# A nanobody against a bacterial RNA-binding protein

The chemical problem at this site is to cover exposed hydrocarbon while satisfying the polar groups around it. The target, an RNA-binding protein from the Terrabacteria group (possibly one domain of it), presents a helical phenylalanine beside a lysine, and a strand that mixes greasy and polar side chains.

Target sequence: MTSPTPQDVLIGTEGIRLGAFLKFAGVLDSGGDVKEAIIDGYVQVNGEIDRRRGRQLQVGDVVTFEGRSFRVQA

Starting nanobody: QVQLQESGGGLVQAGSSLRLACAATGSTSSINIMGWYRQAPGKQRGMVAIISRGGIARYADSVKGRFTISRDNAKNTVYLQMNSLKPEDTATYYCHASANVYTGGRWPLLQYWGQGTQVTVSS

Here is the predicted structure of the unmutated complex.
Amino acid sequence: MTSPTPQDVLIGTEGIRLGAFLKFAGVLDSGGDVKEAIIDGYVQVNGEIDRRRGRQLQVGDVVTFEGRSFRVQA
Amino acid sequence: QVQLQESGGGLVQAGSSLRLACAATGSTSSINIMGWYRQAPGKQRGMVAIISRGGIARYADSVKGRFTISRDNAKNTVYLQMNSLKPEDTATYYCHASANVYTGGRWPLLQYWGQGTQVTVSS
């Protein structure tokens, strides 16, 4: 059963790259797993697949992986 | 409810070190992010360092290389080691914690703040 709303993750007042966000939020434990998941197209940002580990996220962006959604907050 | 109690602030000379600690009590199992914010007179409160439950830290650029945040999950305590202190680091330092509690199909974000501890760095 999928969660109906994203889980908010506070990142402070600075932006965060997609790969760093997945590690910081605890979605994936290793940089290798994060890199593979992103490059292989398993990660969405705001409903679109994003294959860029360095995608800069802004407050309000929603990252989705394996049916779980996480919202960037400051 | 979560309560945060800071300790370790004080008056020191430039170049000195201080270690801040913040102990969380109450409903601490839901805390995911802990950290430190600071506010100097006339400025907005800003992030200094935050650390996830998994130990991943983020720092403001102004403190990278000088400050180190760490976390003891068993004691629900976060620490800030502040080395090479500068007069610009003078501020009230606030412990912060955030928690997500699943309730009724929602993930409300709860934020908790300590009362603050003063750090003053004289030249």

All structures and binding effects described here come from a prediction model, with no laboratory test behind them. Numbering is sequential along each chain, and substitutions are always in the binder.

Initially, binder Ile33, Ile50, Ser52, Ile56 and Arg58 gather around target Phe24, while CDR3 lies against target Gln7, Asp8 and Leu10. Each mutant is built on and compared with the working design, the best so far.

## The Phe24 patch and the Leu10 strand

The p.Ile33Leu/p.Asn100Ser/p.Tyr102Leu/p.Leu109Gly mutation is predicted to compromise affinity. In the working design, Ile33 rests on target Phe24, Asn100 hydrogen-bonds to the target's Asp8 backbone, Tyr102 grazes target Pro4, and Leu109 covers target Asp8 and Leu10. The mutant has no reliable pose. Glycine removes the Leu109 side chain entirely, a plausible cost, but no substitution is isolated.

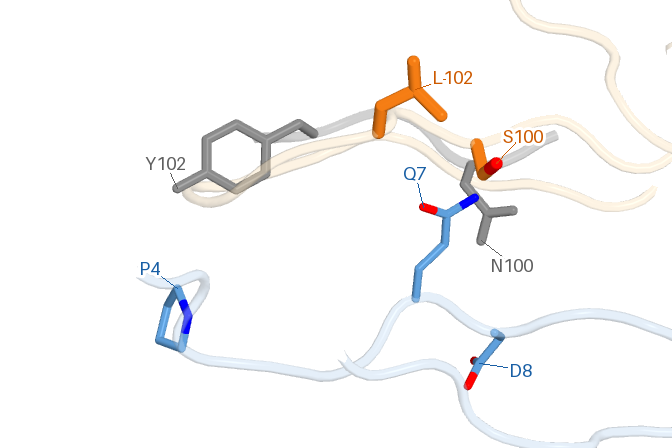
p.Tyr102Leu/p.Asn100Ser overlaid on the earlier pose near target Pro4, Gln7 and Asp8, with old side chains gray, new ones orange and target residues blue. These views use one predicted model apiece and draw its polar contacts as dashes; the description keeps to bonds found in a majority of the models.

The p.Ile50Asn/p.Ile56Glu/p.Asn100Ser/p.Gln111Leu variant's predicted engagement with the target likely fades. Both CDR2 isoleucines lie against target Phe24, Ile50 also meets target Ile11, and Gln111 lies on target Leu10. The model cannot place this mutant with confidence. A polar amide at position 50 may suit its greasy partners poorly, although the other substitutions could contribute.

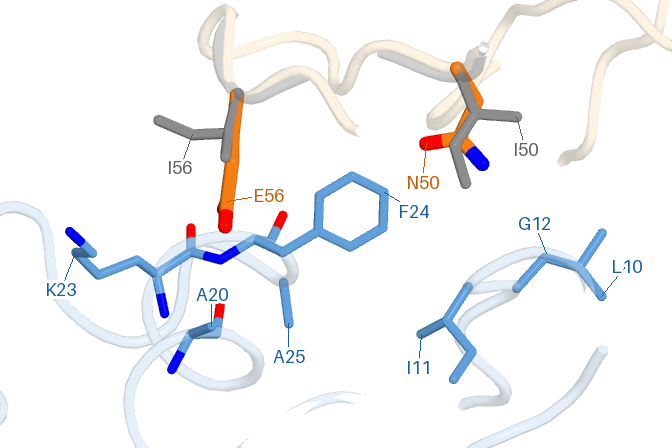
p.Ile50Asn/p.Ile56Glu overlaid on the earlier pose near target Ile11, Lys23 and Phe24.

With p.Arg58Ser installed, the nanobody is expected to prove an inferior binder. Arg58 in CDR2 hydrogen-bonds to the backbone of target Ile11 and Gly15 and leans on target Ile16 and Phe24. With serine, no dependable pose emerges. Its short hydroxyl side chain probably cannot reach the backbone of that target loop.

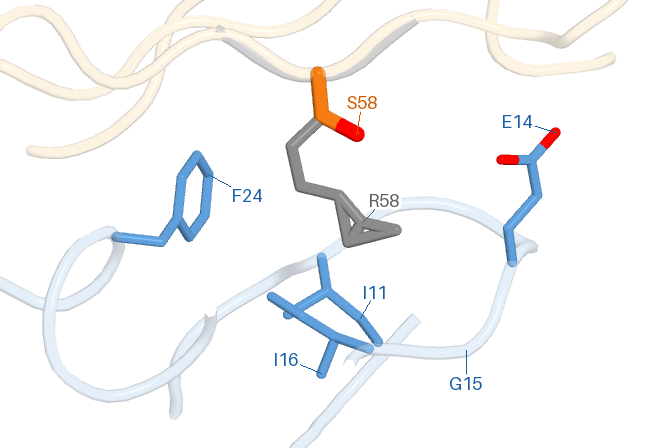
p.Arg58Ser overlaid on the earlier pose near target Ile11, Gly15, Ile16 and Phe24.

The p.Ile33Leu/p.Ile50Met/p.Tyr59Ser/p.Leu109Ile mutant should, by prediction, bind less avidly than the working design. Binder Tyr59 has no steady contact, and the other substitutions keep hydrocarbon at the positions facing target Phe24, Ile11 and Leu10. Even so, the pose becomes uncertain. Side-chain shape may matter here as well as hydrophobicity.

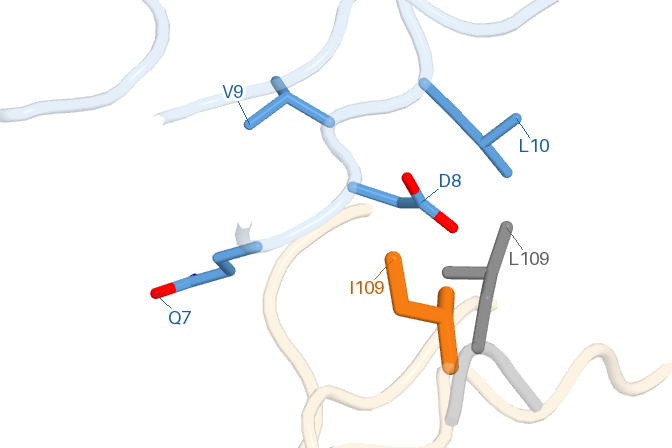
p.Leu109Ile overlaid on the earlier pose near target Asp8, Val9 and Leu10.

Per the model, p.Ser52Asn/p.Arg58Phe probably impairs recognition of the target. Ser52 sits against target Phe24, and Arg58 ties CDR2 to the target backbone. No convincing pose remains. Phenylalanine has no side-chain donor to replace arginine's hydrogen bonds, which may explain the loss, though Asn52 could share responsibility.

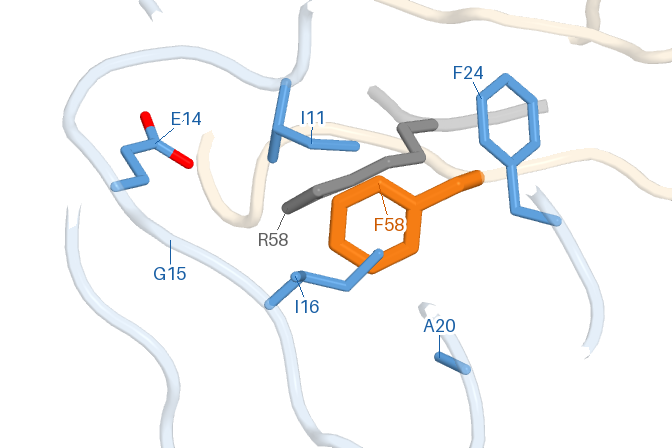
p.Arg58Phe near target Ile11, Gly15, Ile16 and Phe24.

Following p.Ser98Phe/p.Gln111Phe, the modelled complex shows impaired binding. Both original CDR3 residues touch target Leu10, and the mutant cannot be placed reliably. Aromatic rings can suit a leucine partner, but together these may need more room than the strand leaves. The starting sequence remains the working design.

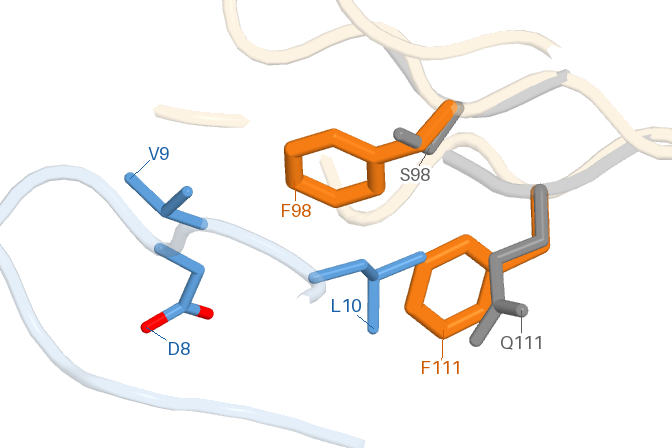
p.Ser98Phe/p.Gln111Phe overlaid on the earlier pose near target Asp8, Val9 and Leu10.

## Lys23 and the CDR3 loop

The p.Ile56Asp mutation is predicted to leave affinity about where it is. Aspartate keeps the contact that Ile56 has with target Phe24 and adds a salt bridge to target Lys23. Elsewhere, binder Leu109 loses touch with target Leu10. That loss, or the cost of stripping water from the charges, may cancel the benefit. The substitution is not retained.

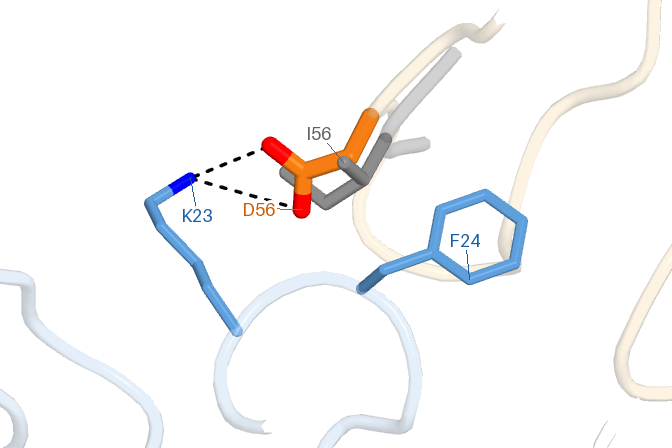
p.Ile56Asp beside target Lys23 and Phe24.

The p.Pro108Val variant's predicted engagement likely intensifies, by a large margin. Neither proline nor valine makes a steady target contact from this CDR3 position. Binder Trp107 gains contact with target Pro6, while binder Asn100 stops resting on target Gln7. These small changes hardly explain the gain, but removing proline's ring constraint may let the loop settle more favorably. This mutant becomes the working design.

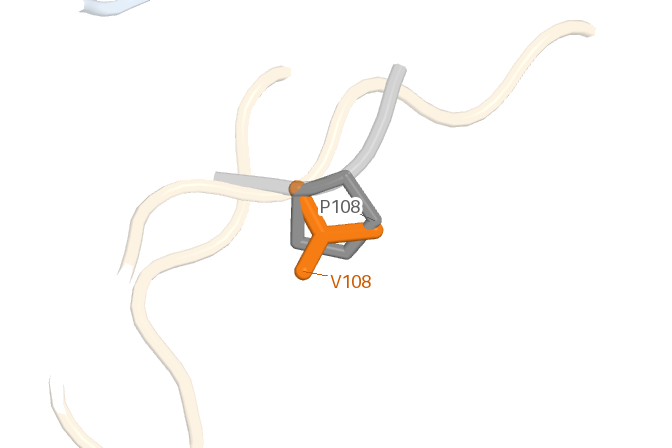
p.Pro108Val, with no target residue close enough to be drawn.

## CDR2 and the surrounding contacts

With p.Ile33Gly/p.Ile56Phe/p.Arg58Ile/p.Leu109Phe installed, the nanobody is expected to prove a far inferior binder. In the working design, Ile33 now spans target Leu10 and Phe24, and Arg58 also hydrogen-bonds to target Thr13. The mutant lacks a trustworthy pose. It deletes the side chain at 33, removes the donors at 58 and adds rings facing target Phe24 and Leu10, any of which could hurt.

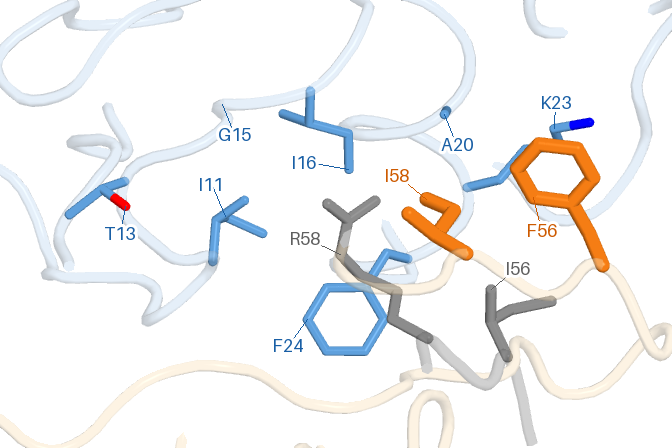
p.Arg58Ile/p.Ile56Phe near target Ile11, Thr13, Gly15, Lys23 and Phe24.

The p.Ser30Asn/p.Ser52Ile/p.Arg58Asn/p.Tyr59Trp mutant should, by prediction, bind more avidly than the working design. The pose shifts. Ile52 reaches target Lys23 as well as Phe24, plausibly offering more hydrocarbon than serine does. Of arginine's contacts, Asn58 keeps only the hydrogen bond to the target's Ile11 backbone. Trp59 just brushes target Glu14, and position 30 still makes no steady contact.

Elsewhere, binder Asn32 gains hydrogen bonds to the backbone of target Lys23 and Phe24, and framework Tyr37 meets target Ala74. Binder Asn100 lets go of target Asp8, and Trp107 leaves target Thr5 and Pro6. The gain cannot be assigned to one substitution, and all four are carried forward.

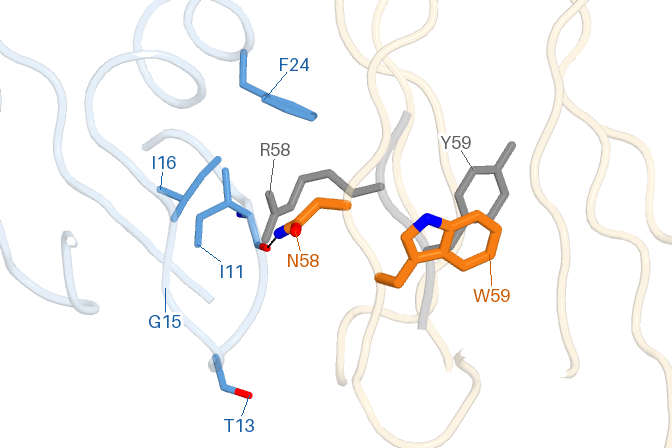
p.Arg58Asn/p.Tyr59Trp near target Ile11, Thr13, Gly15 and Phe24.

Per the model, p.Ala57Glu probably impairs recognition severely. Ala57 in CDR2 only skims target Phe24, yet glutamate leaves no credible pose. So slight a contact does not explain the loss, and the effect may be indirect, depending on the neighboring loop residues.

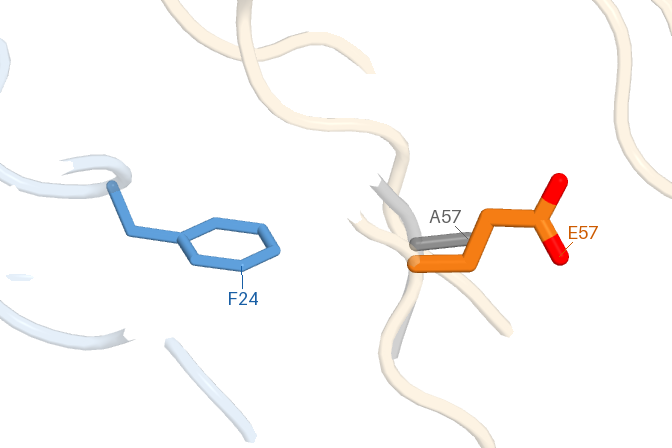
p.Ala57Glu overlaid on the earlier pose near target Phe24.

Following p.Ile50Phe/p.His96Val/p.Leu109Arg/p.Gln111Lys, the modelled complex shows greatly impaired binding. In the shifted working pose, Leu109 lies along target Gln7 and Val9, with a backbone hydrogen bond to Gln7. Gln111 bonds to the target's Asp8 backbone, His96 touches target Leu10, and Ile50 still covers target Ile11 and Phe24. The mutant's placement is unresolved. New positive charges near target Arg68 could be unfavorable, as could extra bulk at 50.

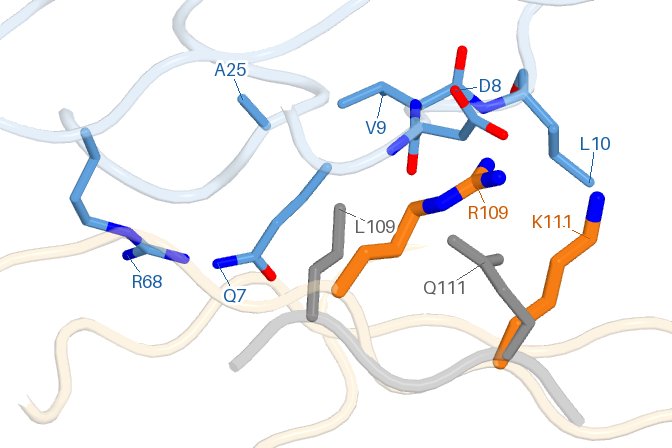
p.Leu109Arg/p.Gln111Lys overlaid on the earlier pose near target Gln7, Asp8, Val9 and Arg68.

The p.Ile52Phe mutation is predicted to compromise affinity heavily. Ile52 fits against target Lys23 and Phe24, whereas phenylalanine yields no reliable pose. Both side chains are hydrophobic, so this single substitution suggests a limit on size or shape against the helix.

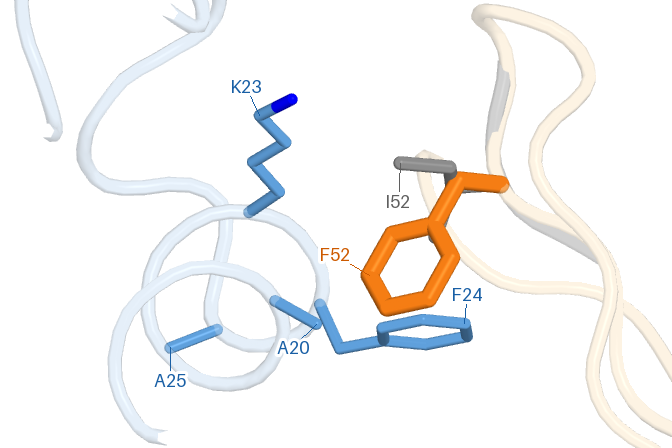
p.Ile52Phe overlaid on the earlier pose near target Ala20, Lys23 and Phe24.

## The helix rim, Arg68 and Leu10

The p.Ile52Leu/p.Ile56Val/p.Asn100Ser/p.Trp107Tyr variant's predicted engagement likely fades sharply. Both isoleucines lie on target Lys23 and Phe24. Asn100 now hydrogen-bonds to target Arg68 and the Ala25 backbone, while Trp107 lies against that arginine and bonds through its backbone to target Gln7. The model finds no settled pose for the mutant. Individually modest changes in reach and shape may add up across both loops.

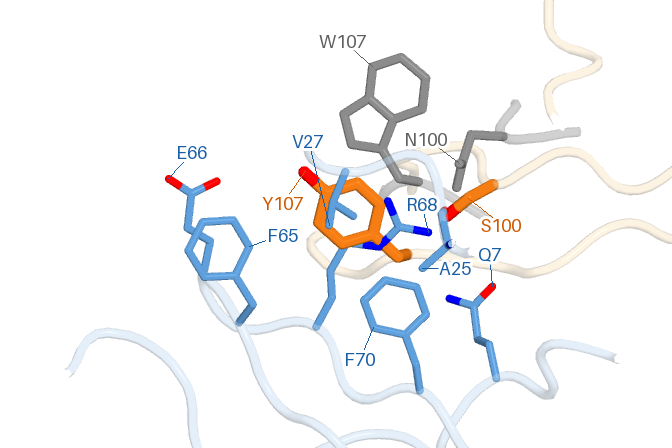
p.Asn100Ser/p.Trp107Tyr overlaid on the earlier pose near target Gln7, Ala25 and Arg68.

With p.Ile33Pro/p.Arg106Ser/p.Val108Thr/p.Leu109Ile installed, the nanobody is expected to prove a much poorer binder. Ile33 and Leu109 contact the target's Phe24 and strand respectively, Val108 grazes target Gln7 and Arg68, and Arg106 has no steady partner. The resulting pose is unreliable. Proline could distort CDR1 beside binder Asn32, and branching at 109 could disturb the backbone pairing, but neither is tested alone.

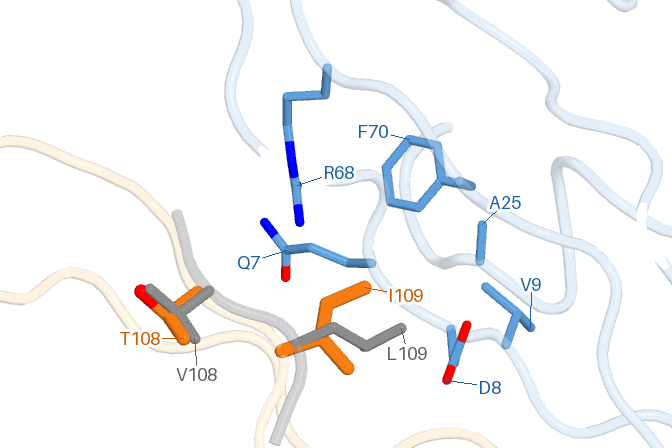
p.Leu109Ile/p.Val108Thr overlaid on the earlier pose near target Gln7, Val9 and Arg68.

The p.Ile52Asn/p.Arg106Asp/p.Trp107Tyr/p.Val108Tyr mutant should, by prediction, bind far less avidly than the working design. It puts a polar amide where Ile52 meets target Lys23 and Phe24, shrinks the ring on target Arg68, and changes the charge and bulk of adjacent CDR3 residues. No secure pose results, and damage to either loop could be responsible.

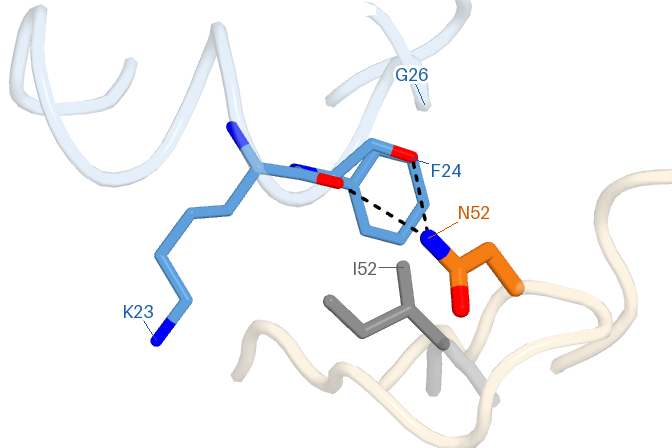
p.Ile52Asn near target Lys23, Phe24 and Gly26.

Per the model, p.Ile56Asp/p.Ala57Glu probably enhances recognition. Asp56 exchanges isoleucine's nonpolar contact with target Lys23 for a salt bridge and stays against target Phe24. Glu57, like alanine, only skims Phe24, while binder Asn58 gains contact with that ring. Both substitutions join the working design.

Glu57 alone is strongly unfavorable in this same background, so Asp56 is what reverses the prediction, perhaps by anchoring the loop to the lysine. Whether Glu57 adds anything is unknown, because Asp56 alone is tested only in the starting design, where it is neutral.

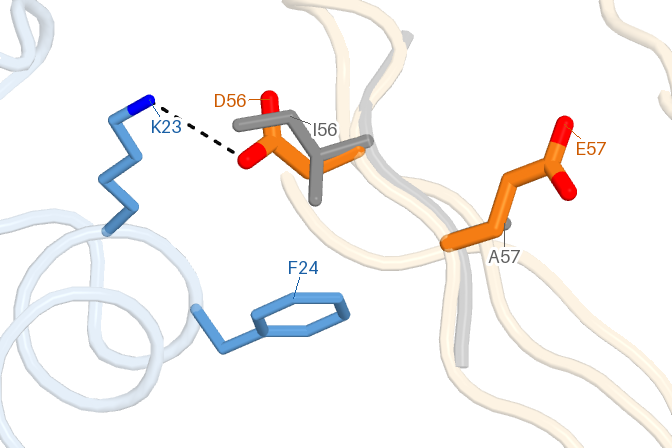
p.Ile56Asp/p.Ala57Glu beside target Lys23 and Phe24.

Following p.His96Trp, the modelled complex shows greatly impaired binding. His96 is by now only marginally in touch with target Leu10, and tryptophan makes fuller contact. However, binder Tyr37 loses its hydrogen bond to the target's Ala74 backbone, and binder Asn100 trades the backbone of target Ala25 for that of Gly26. The larger ring may gain local packing by displacing its surroundings. The substitution is dropped.

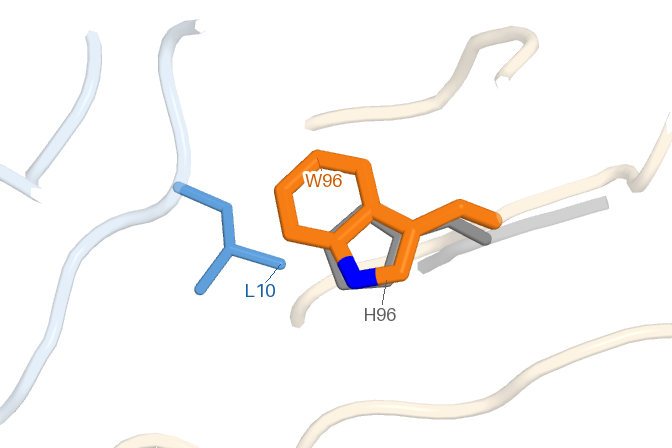
p.His96Trp beside target Leu10.

## What this target wants from a binder

The best design overall is p.Ser30Asn/p.Ser52Ile/p.Ile56Asp/p.Ala57Glu/p.Arg58Asn/p.Tyr59Trp/p.Pro108Val. It is predicted to bind far better than the starting nanobody, with a confidently modelled interface.

Its sequence: QVQLQESGGGLVQAGSSLRLACAATGSTSNINIMGWYRQAPGKQRGMVAIIIRGGDENWADSVKGRFTISRDNAKNTVYLQMNSLKPEDTATYYCHASANVYTGGRWVLLQYWGQGTQVTVSS

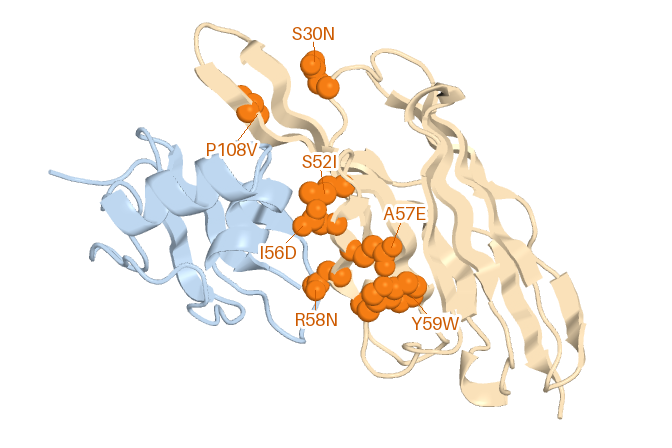
The whole final complex, with the target pale blue, the binder pale orange and side chains that differ from the start shown as orange spheres.

The predictions favor compact aliphatic side chains around target Phe24, supplied by binder Ile33, Ile50 and Ile52, with an aspartate at 56 facing target Lys23. At binder position 58 they favor a donor that reaches the target's Ile11 backbone, either arginine or, in the shifted pose, asparagine. Binder Asn32 and Asn100 secure the backbone at the end of the target helix.

Along the strand, the favored arrangement has binder Trp107, Leu109 and Gln111 hydrogen-bonding to target Gln7 and Asp8, with Trp107 against target Arg68 and valine rather than proline at 108. The framework contributes too: Tyr37 and Trp113 cover target Leu10, and Met47 meets target Ile11 and Gly12. Binder Asp61 sits close to target Glu14, a like-charge pairing that no mutant examines.

The clearest things to avoid, according to the predictions, are phenylalanine at binder position 52, tryptophan at 96, serine at 58, and glutamate at 57 without aspartate at 56. Other losses come from combined substitutions and say less about individual positions. Overall, the predictions favor a close fit that preserves backbone hydrogen bonds over added aromatic bulk.